The starting design is a 79-residue minibinder that rests its third and fourth helices against a 4Fe-4S dicluster domain-containing protein from a Syntrophomonadaceae bacterium. All structures and binding effects here are model predictions, so experiments might show something different.

Target sequence: MKRIFVNAEACTGCGLCQLLCSVHKTGQWHPALARIKIKEMPELELNVPVLCLHCSNPPCEVYCVMNLIYKDPNTGYTLRREDKCIGCRACEIACPFSAAVMDPIREVVVNCDLCEGDPLCVSGCPEGALLYMEDSEAGERKRKAAVSLGAWRASRPRDGRGSL

Starting binder: GPKEEAKKHIEILRKKGASEEEIKELEELVDKLVDEKGLPELAEKILMIVVKASKEKRRKIMKIVIKVLKKLGLLPENQ

Folding the sequences together gives this model.
Amino acid sequence: MKRIFVNAEACTGCGLCQLLCSVHKTGQWHPALARIKIKEMPELELNVPVLCLHCSNPPCEVYCVMNLIYKDPNTGYTLRREDKCIGCRACEIACPFSAAVMDPIREVVVNCDLCEGDPLCVSGCPEGALLYMEDSEAGERKRKAAVSLGAWRASRPRDGRGSL
Amino acid sequence: GPKEEAKKHIEILRKKGASEEEIKELEELVDKLVDEKGLPELAEKILMIVVKASKEKRRKIMKIVIKVLKKLGLLPENQ
């Protein structure tokens, strides 16, 4: 299952991903129409792209009173019957990332659909902060990054002196 | 107007050392999006992203934007 993974440390907060998503989905720029949002976290010196992670046990499915949200049994993606949505936003509130978004024009809640396998936010990111890959590959990259960071930290001299 | 706002952003870029080739490319993009497609907010947002970018990133961002707009049918496939 391929999904979008985020390297927030590479994100500059430029907003190009939001622009590309809005234009692709609706033909116009409007910040509310992008299904990816940049969360600024200045206390951590980070800008975090937030989008639907297509969770295996999605809270949004549980909280949809109209039973419109479901997992595709073939792909594992989270899908919606948008045409029947009443816009109550319970799924957005239930999402731990608030990654479902209200479309204020259609008055329905939507989520990232991966652009049907060709995510423009990934290909359009000038910093490589968004990566489209298999879950197994993403897990391997995260473990390698954690090991390299830990090794780098362990090899740094402490404030002090001359010993390691 | 939207073209007056665009001229302000383009003047900022000129002062930041954007080449005449970059300026011409942006002006042509703005004219097409505003006059031919009726998308002044899109044009303004593109300019805001480009103005805030470093000199090294401006060209990369513009290539990405143009490629995606062509893919979406908002600019002609090209020459």
């Amino acid at each position: 299952m391929k999904r979008i993974f985020v390297n927030a440390e590479a994100c500059t907060g430029c907003g190009l991903c939001q622009l590309l998503c809005s234009v692709h989905k609706t033909g116009q720029w409007h910040p509310a129409l992008a299904r990816i949002k940049i969360k600024e976290m200045p206390e951590l010196e980070l800008n975090v792209p937030v989008l639907c992670l297509h969770c295996s046990n999605p809270p949004c499915e549980v909280y949809c009173v109209m039973n419109l949200i479901y997992k595709d049994p073939n792909t594992g993606y989270t899908l919606r019957r948008e045409d029947k949505c009443i816009g109550c936003r319970a799924c957005e509130i239930a999402c731990p990332f608030s990654a479902a978004v209200m479309d204020p024009i259609r008055e329905v809640v939507v989520n990232c659909d991966l652009c049907e396998g060709d995510p423009l936010c990934v290909s359009g990111c000038p910093e490589g902060a968004l990566l489209y890959m298999e879950d197994s590959e993403a897990g391997e990259r995260k473990r390698k990054a954690a090991v390299s960071l830990g090794a780098w930290r362990a090899s740094r001299p402490r404030d002090g002196r001359g010993s390691l | 107007g939207p073209k007056e706002e665009a001229k302000k952003h383009i003047e900022i870029l000129r002062k930041k050392g954007a080449s005449e080739e970059e300026i011409k490319e942006l002006e042509e993009l703005v004219d097409k999006l505003v006059d031919e497609k009726g998308l002044p907010e899109l044009a303004e947002k593109i300019l805001m992203i480009v103005v805030k970018a470093s000199k090294e990133k401006r060209r990369k961002i513009m290539k990405i934007v143009i490629k995606v707009l062509k893919k979406l049918g908002l600019l002609p496939e090209n020459q």

From helix 3, binder Leu42, Lys45 and Ile49 cover a hydrophobic patch formed by target Leu16, Leu19, Val23 and Trp29. Early in helix 4, binder Lys57 forms a salt bridge with target Glu127, while binder Lys60, Ile61 and Ile64 gather around target Pro126. Further along, binder Val68, Lys71 and Leu72 meet target Leu20, Asp118 and Val23, respectively. Each mutant is built on, and compared with, the incumbent, meaning the best design so far.

Mutant I49E/I64L/L69D, assessed against the target, shows a large loss in predicted affinity. In the incumbent, binder Ile49 and Ile64 both touch target Leu16, and binder Leu69 grazes target Val23. The mutant has no reliable placement. Bringing carboxylates to a nonpolar surface is a likely cause, though the substitutions cannot be judged separately.

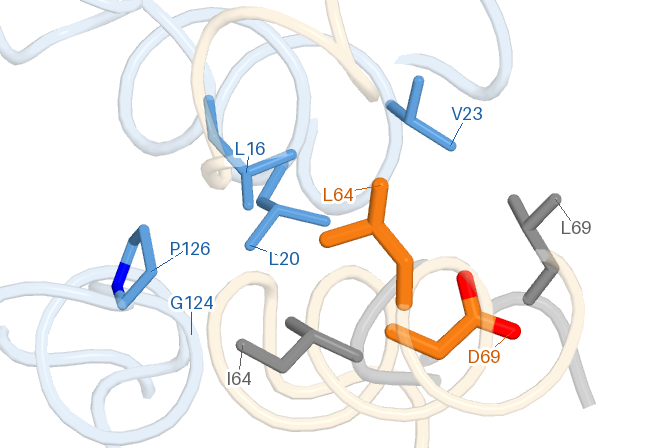
I64L and L69D overlaid on the earlier pose near target Leu16, Val23 and Pro126, with old side chains gray, new ones orange and target residues blue. Here and below, any dashes link polar atoms that lie close in one sampled model; the text follows the consensus of the predictions, so the two can differ.

In mutant K57H, predicted target binding is greatly diminished. The salt bridge to target Glu127 becomes a hydrogen bond, and binder Lys60 and Lys71 lose their packing against target Pro126 and Leu120, respectively. Histidine, shorter and mostly neutral, seems a poor replacement for lysine in this pose.

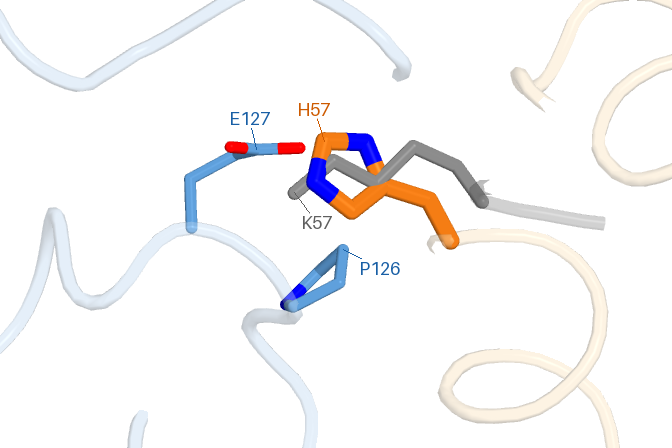
K57H beside target Pro126 and Glu127.

The L42A mutant is predicted to lose much of its affinity. Leucine reaches target Leu19, Val23 and Trp29, whereas alanine reaches only Trp29. Binder Ile46 and Leu69 pick up contacts with that tryptophan, but apparently cannot make up for the missing hydrophobic bulk.

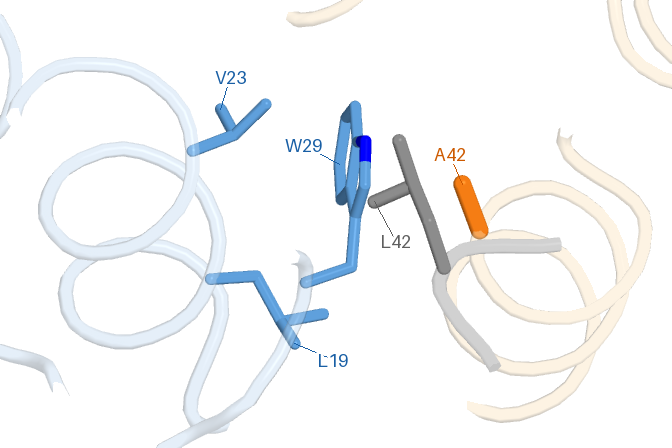
L42A among target Leu19, Val23 and Trp29.

With L72P, interaction with the target is expected to be strongly disfavoured. The leucine lies against target Val23 and His24, and with proline no dependable pose emerges. Proline lacks the backbone NH that a helix uses for hydrogen bonding, so it may distort helix 4 as well as remove packing.

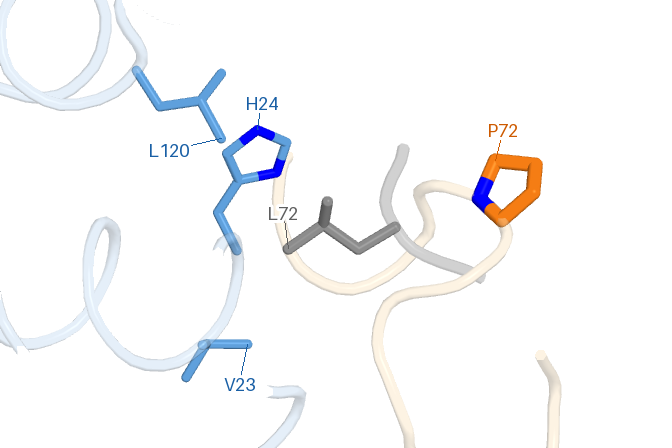
L72P overlaid on the earlier pose, near target Val23, His24 and Leu120.

Mutant K57M/V68A gives a predicted affinity gain and becomes the incumbent. Binder Met57 gives up the salt bridge but lies against both Pro126 and Glu127 of the target, and binder Ala68 still touches target Leu20. Binder Val65 and Leu72 newly reach target Leu16 and Leu120, respectively. Methionine may suit the nonpolar proline ring, and alanine may let the helix settle closer, but neither can be credited alone.

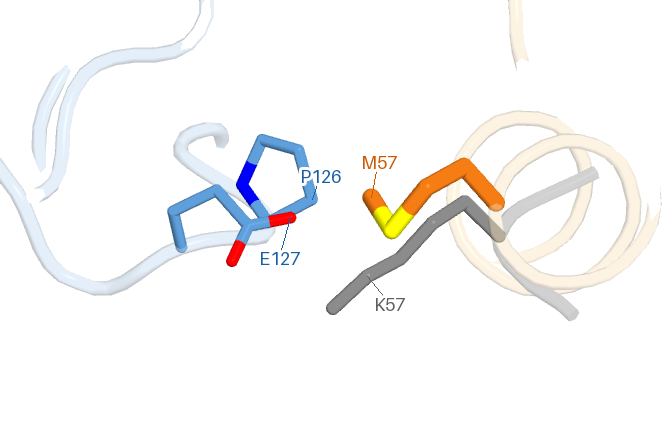
K57M beside target Pro126 and Glu127.

Mutant M57H, modelled against the target, shows a large loss in affinity. The methionine that covers target Pro126 and Glu127 is gone, and the binder can no longer be placed with confidence. In this background, a flexible nonpolar chain seems to fit better than a polar ring.

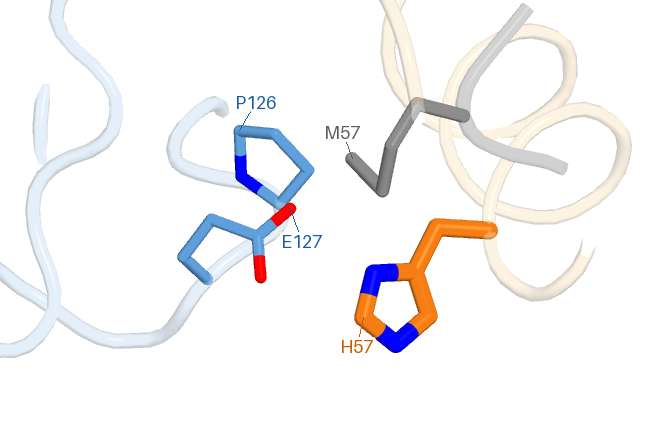
M57H next to target Pro126 and Glu127.

In mutant L39E/M57H/A68W, computed binding is sharply diminished. Binder Leu39 only brushes target Gly27, and glutamate there finds no lasting partner. Binder His57 hydrogen-bonds to target Glu127, while binder Trp68 spans target Leu20 and Leu120. The pose shifts, perhaps to accommodate the bulky indole. Contacts form with target Cys14 and Gly15, but binder Leu42 leaves target Val23 and binder Lys45 leaves target Trp29.

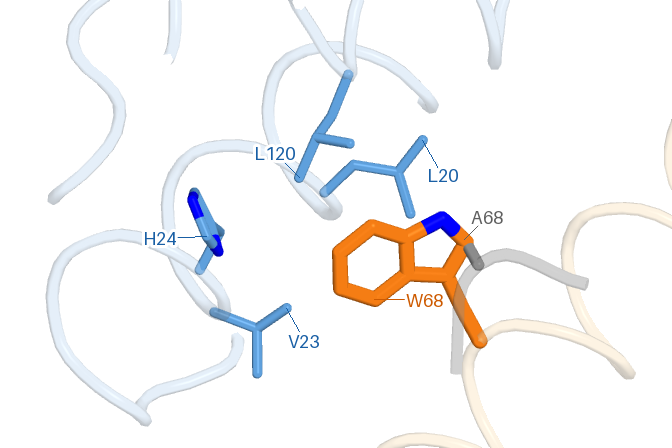
A68W among target Leu20, Val23, His24 and Leu120.

The K45F/A68I mutant loses a great deal of predicted affinity. In the incumbent, binder Lys45 lies across target Leu19 and Trp29, and binder Ala68 meets target Leu20. Both replacements are bulkier and could crowd the interface, but there is no trustworthy pose in which to check this.

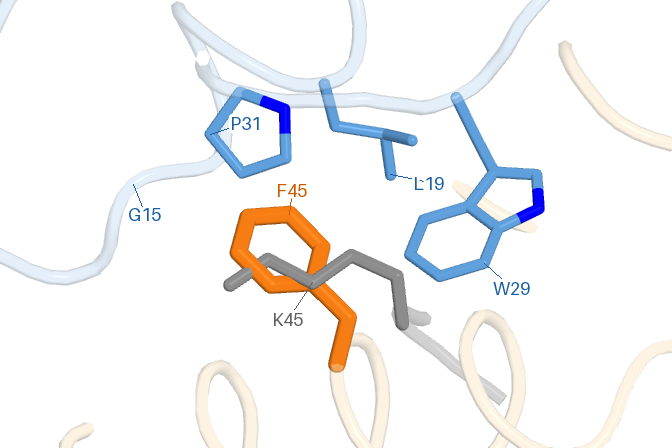
K45F near target Gly15, Leu19, Trp29 and Pro31.

Under M57H/A68I, the modelled interaction is heavily disfavoured. Binder Ile68 touches target Leu20 just as alanine does, but binder His57 holds no stable contact. The lost packing against target Pro126 and Glu127 is a plausible cause, consistent with the result for M57H alone.

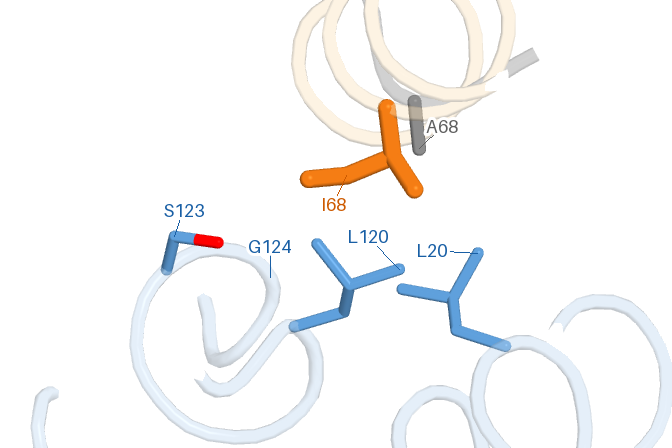
A68I near target Leu20, Leu120, Ser123 and Gly124.

Mutant I49T/I61V/L74I leads to a large predicted affinity loss. Beforehand, binder Ile49 contacts target Cys14 and Leu19, binder Ile61 contacts target Pro126, and binder Leu74 skims target Val23. Afterwards the placement is uncertain. Shortening both isoleucines, and making one position polar, probably thins the hydrophobic contact on both helices.

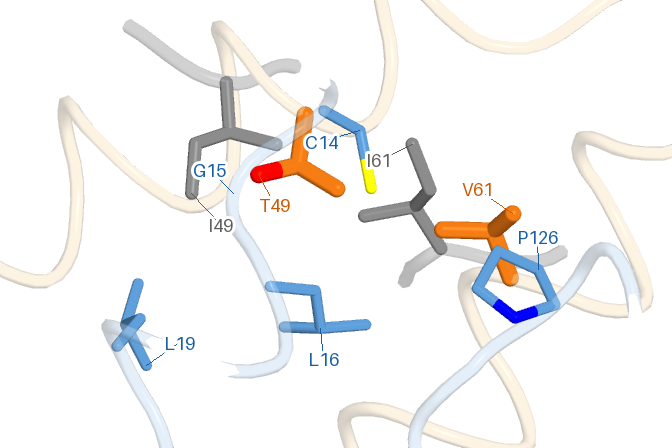
I49T and I61V with target Cys14, Leu16, Leu19 and Pro126.

Mutant V51K/K60E/I64Y, evaluated against the target, shows a steep drop in predicted affinity, with no convincing pose. Binder Val51 has no regular target contact to lose. Binder Lys60, however, hydrogen-bonds to the backbone of target Pro126, a bond that glutamate cannot donate. Tyrosine may also be too large for the space that binder Ile64 fills between target Leu16, Gly124 and Pro126.

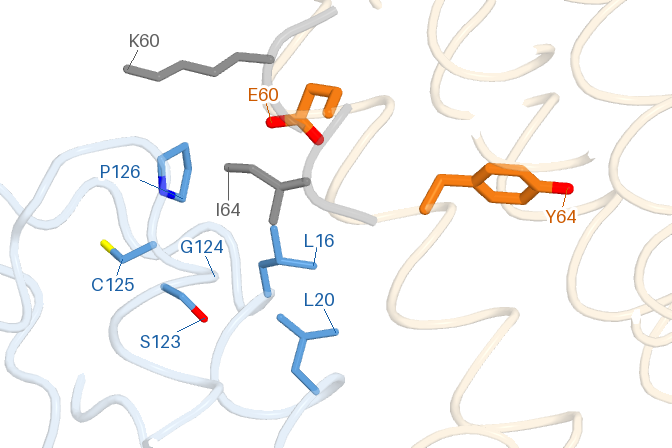
I64Y and K60E overlaid on the earlier pose, near target Leu16, Gly124 and Pro126.

In mutant V50I, predicted binding is enhanced, and the substitution joins K57M/V68A in the incumbent. Neither valine nor isoleucine at this helix 3 position touches the target consistently, so the contacts do not explain the gain. The extra carbon might improve packing within the binder.

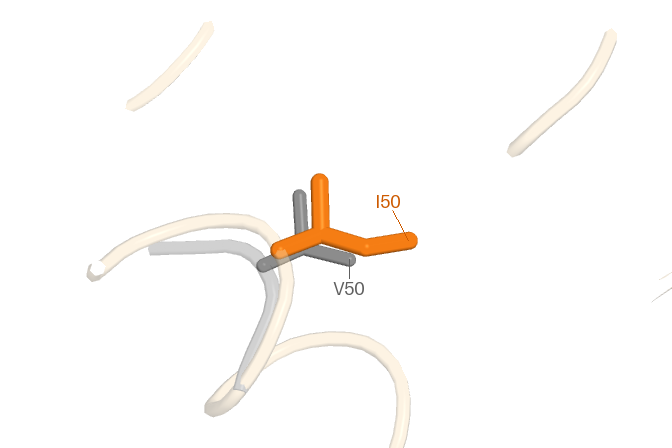
V50I, with no target residue close enough to be drawn.

The K45F/I64V/K71S mutant is computed to lose affinity by a wide margin, and its pose is unresolved. Serine cannot keep the salt bridge from binder Lys71 to target Asp118, and valine offers less surface to target Leu16, Gly124 and Pro126. Phenylalanine replaces the lysine lying on target Leu19 and Trp29. Any of these could contribute.

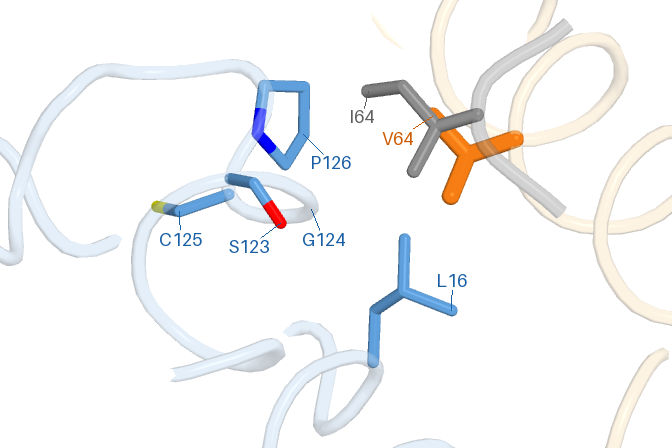
I64V near target Leu16, Gly124 and Pro126.

With K45E, interaction with the target is predicted to be disfavoured, though less severely than in the preceding mutant. Glutamate touches target Leu19 and Trp29 just as lysine does, so the contacts leave the loss unexplained. A negative charge may be less welcome beside the aromatic ring.

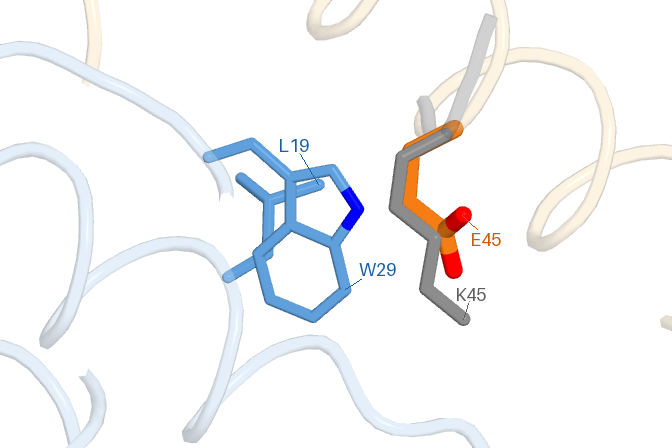
K45E beside target Leu19 and Trp29.

Mutant K45F/M57H/L72K brings a predicted affinity gain and becomes the incumbent. The pose shifts, and binder Phe45 meets target His30 and Pro31 in place of Leu19 and Trp29. Binder His57 keeps contact with target Pro126 and hydrogen-bonds to target Glu127. Binder Lys72 retains target Val23 but trades His24 and Leu120 for Trp29. Binder Ile49 and Lys52 also gain contacts in the target loop from Thr12 to Gly15. K45F and M57H both appear in earlier losing mutants, so their value probably depends on the accompanying substitutions and the pose.

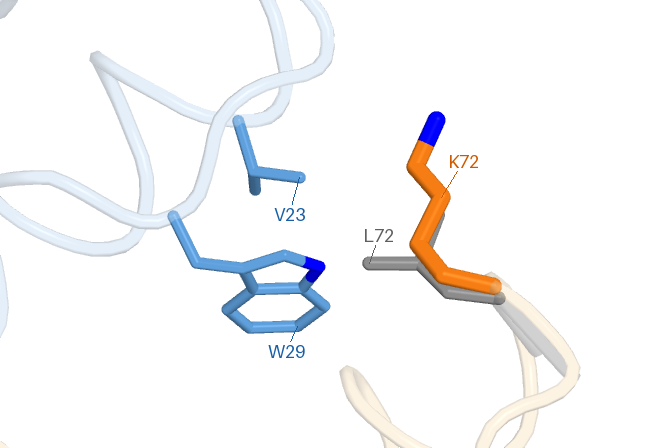
L72K near target Val23 and Trp29, with the old binder overlaid on the new pose.

This incumbent is the best design overall. It carries K45F/V50I/K57H/V68A/L72K relative to the start and is predicted to bind far better, with a confidently modelled interface.

Final binder: GPKEEAKKHIEILRKKGASEEEIKELEELVDKLVDEKGLPELAEFILMIIVKASKEHRRKIMKIVIKALKKKGLLPENQ

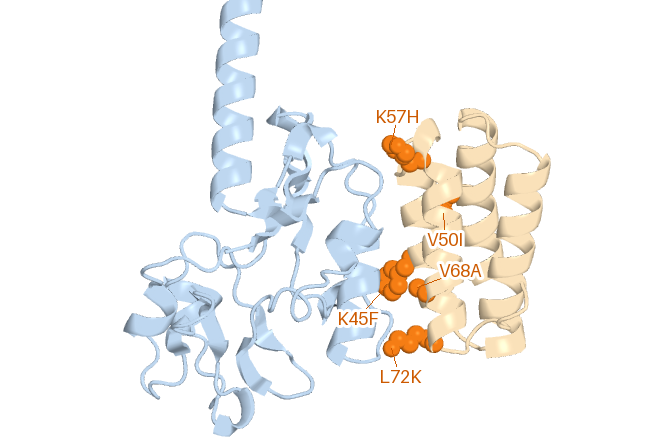
The final complex, with the target pale blue, the binder pale orange and side chains that differ from the start as orange spheres.

For this target, the predictions favour a hydrophobic centre: binder Leu42 and Ile49 over target Leu19, and binder Ile61 and Ile64 between target Leu16 and the stretch from Gly124 to Pro126. Polar contacts line one edge, where binder Lys52 pairs with target Glu40 and binder Ser54 and His57 hydrogen-bond to target Glu127. At the other edge, binder Ala68, Leu69, Lys72 and Leu74 surround target Trp29.

The predictions also prefer isoleucine at binder position 50 and lean towards a small residue at 68, although larger ones appear only alongside other changes. They support binder Phe45, His57 and Lys72 as a set, with histidine alone faring poorly. They argue against trimming Leu42, placing proline at 72 or glutamate at 45 and, less directly, against shrinking or charging the hydrophobic centre.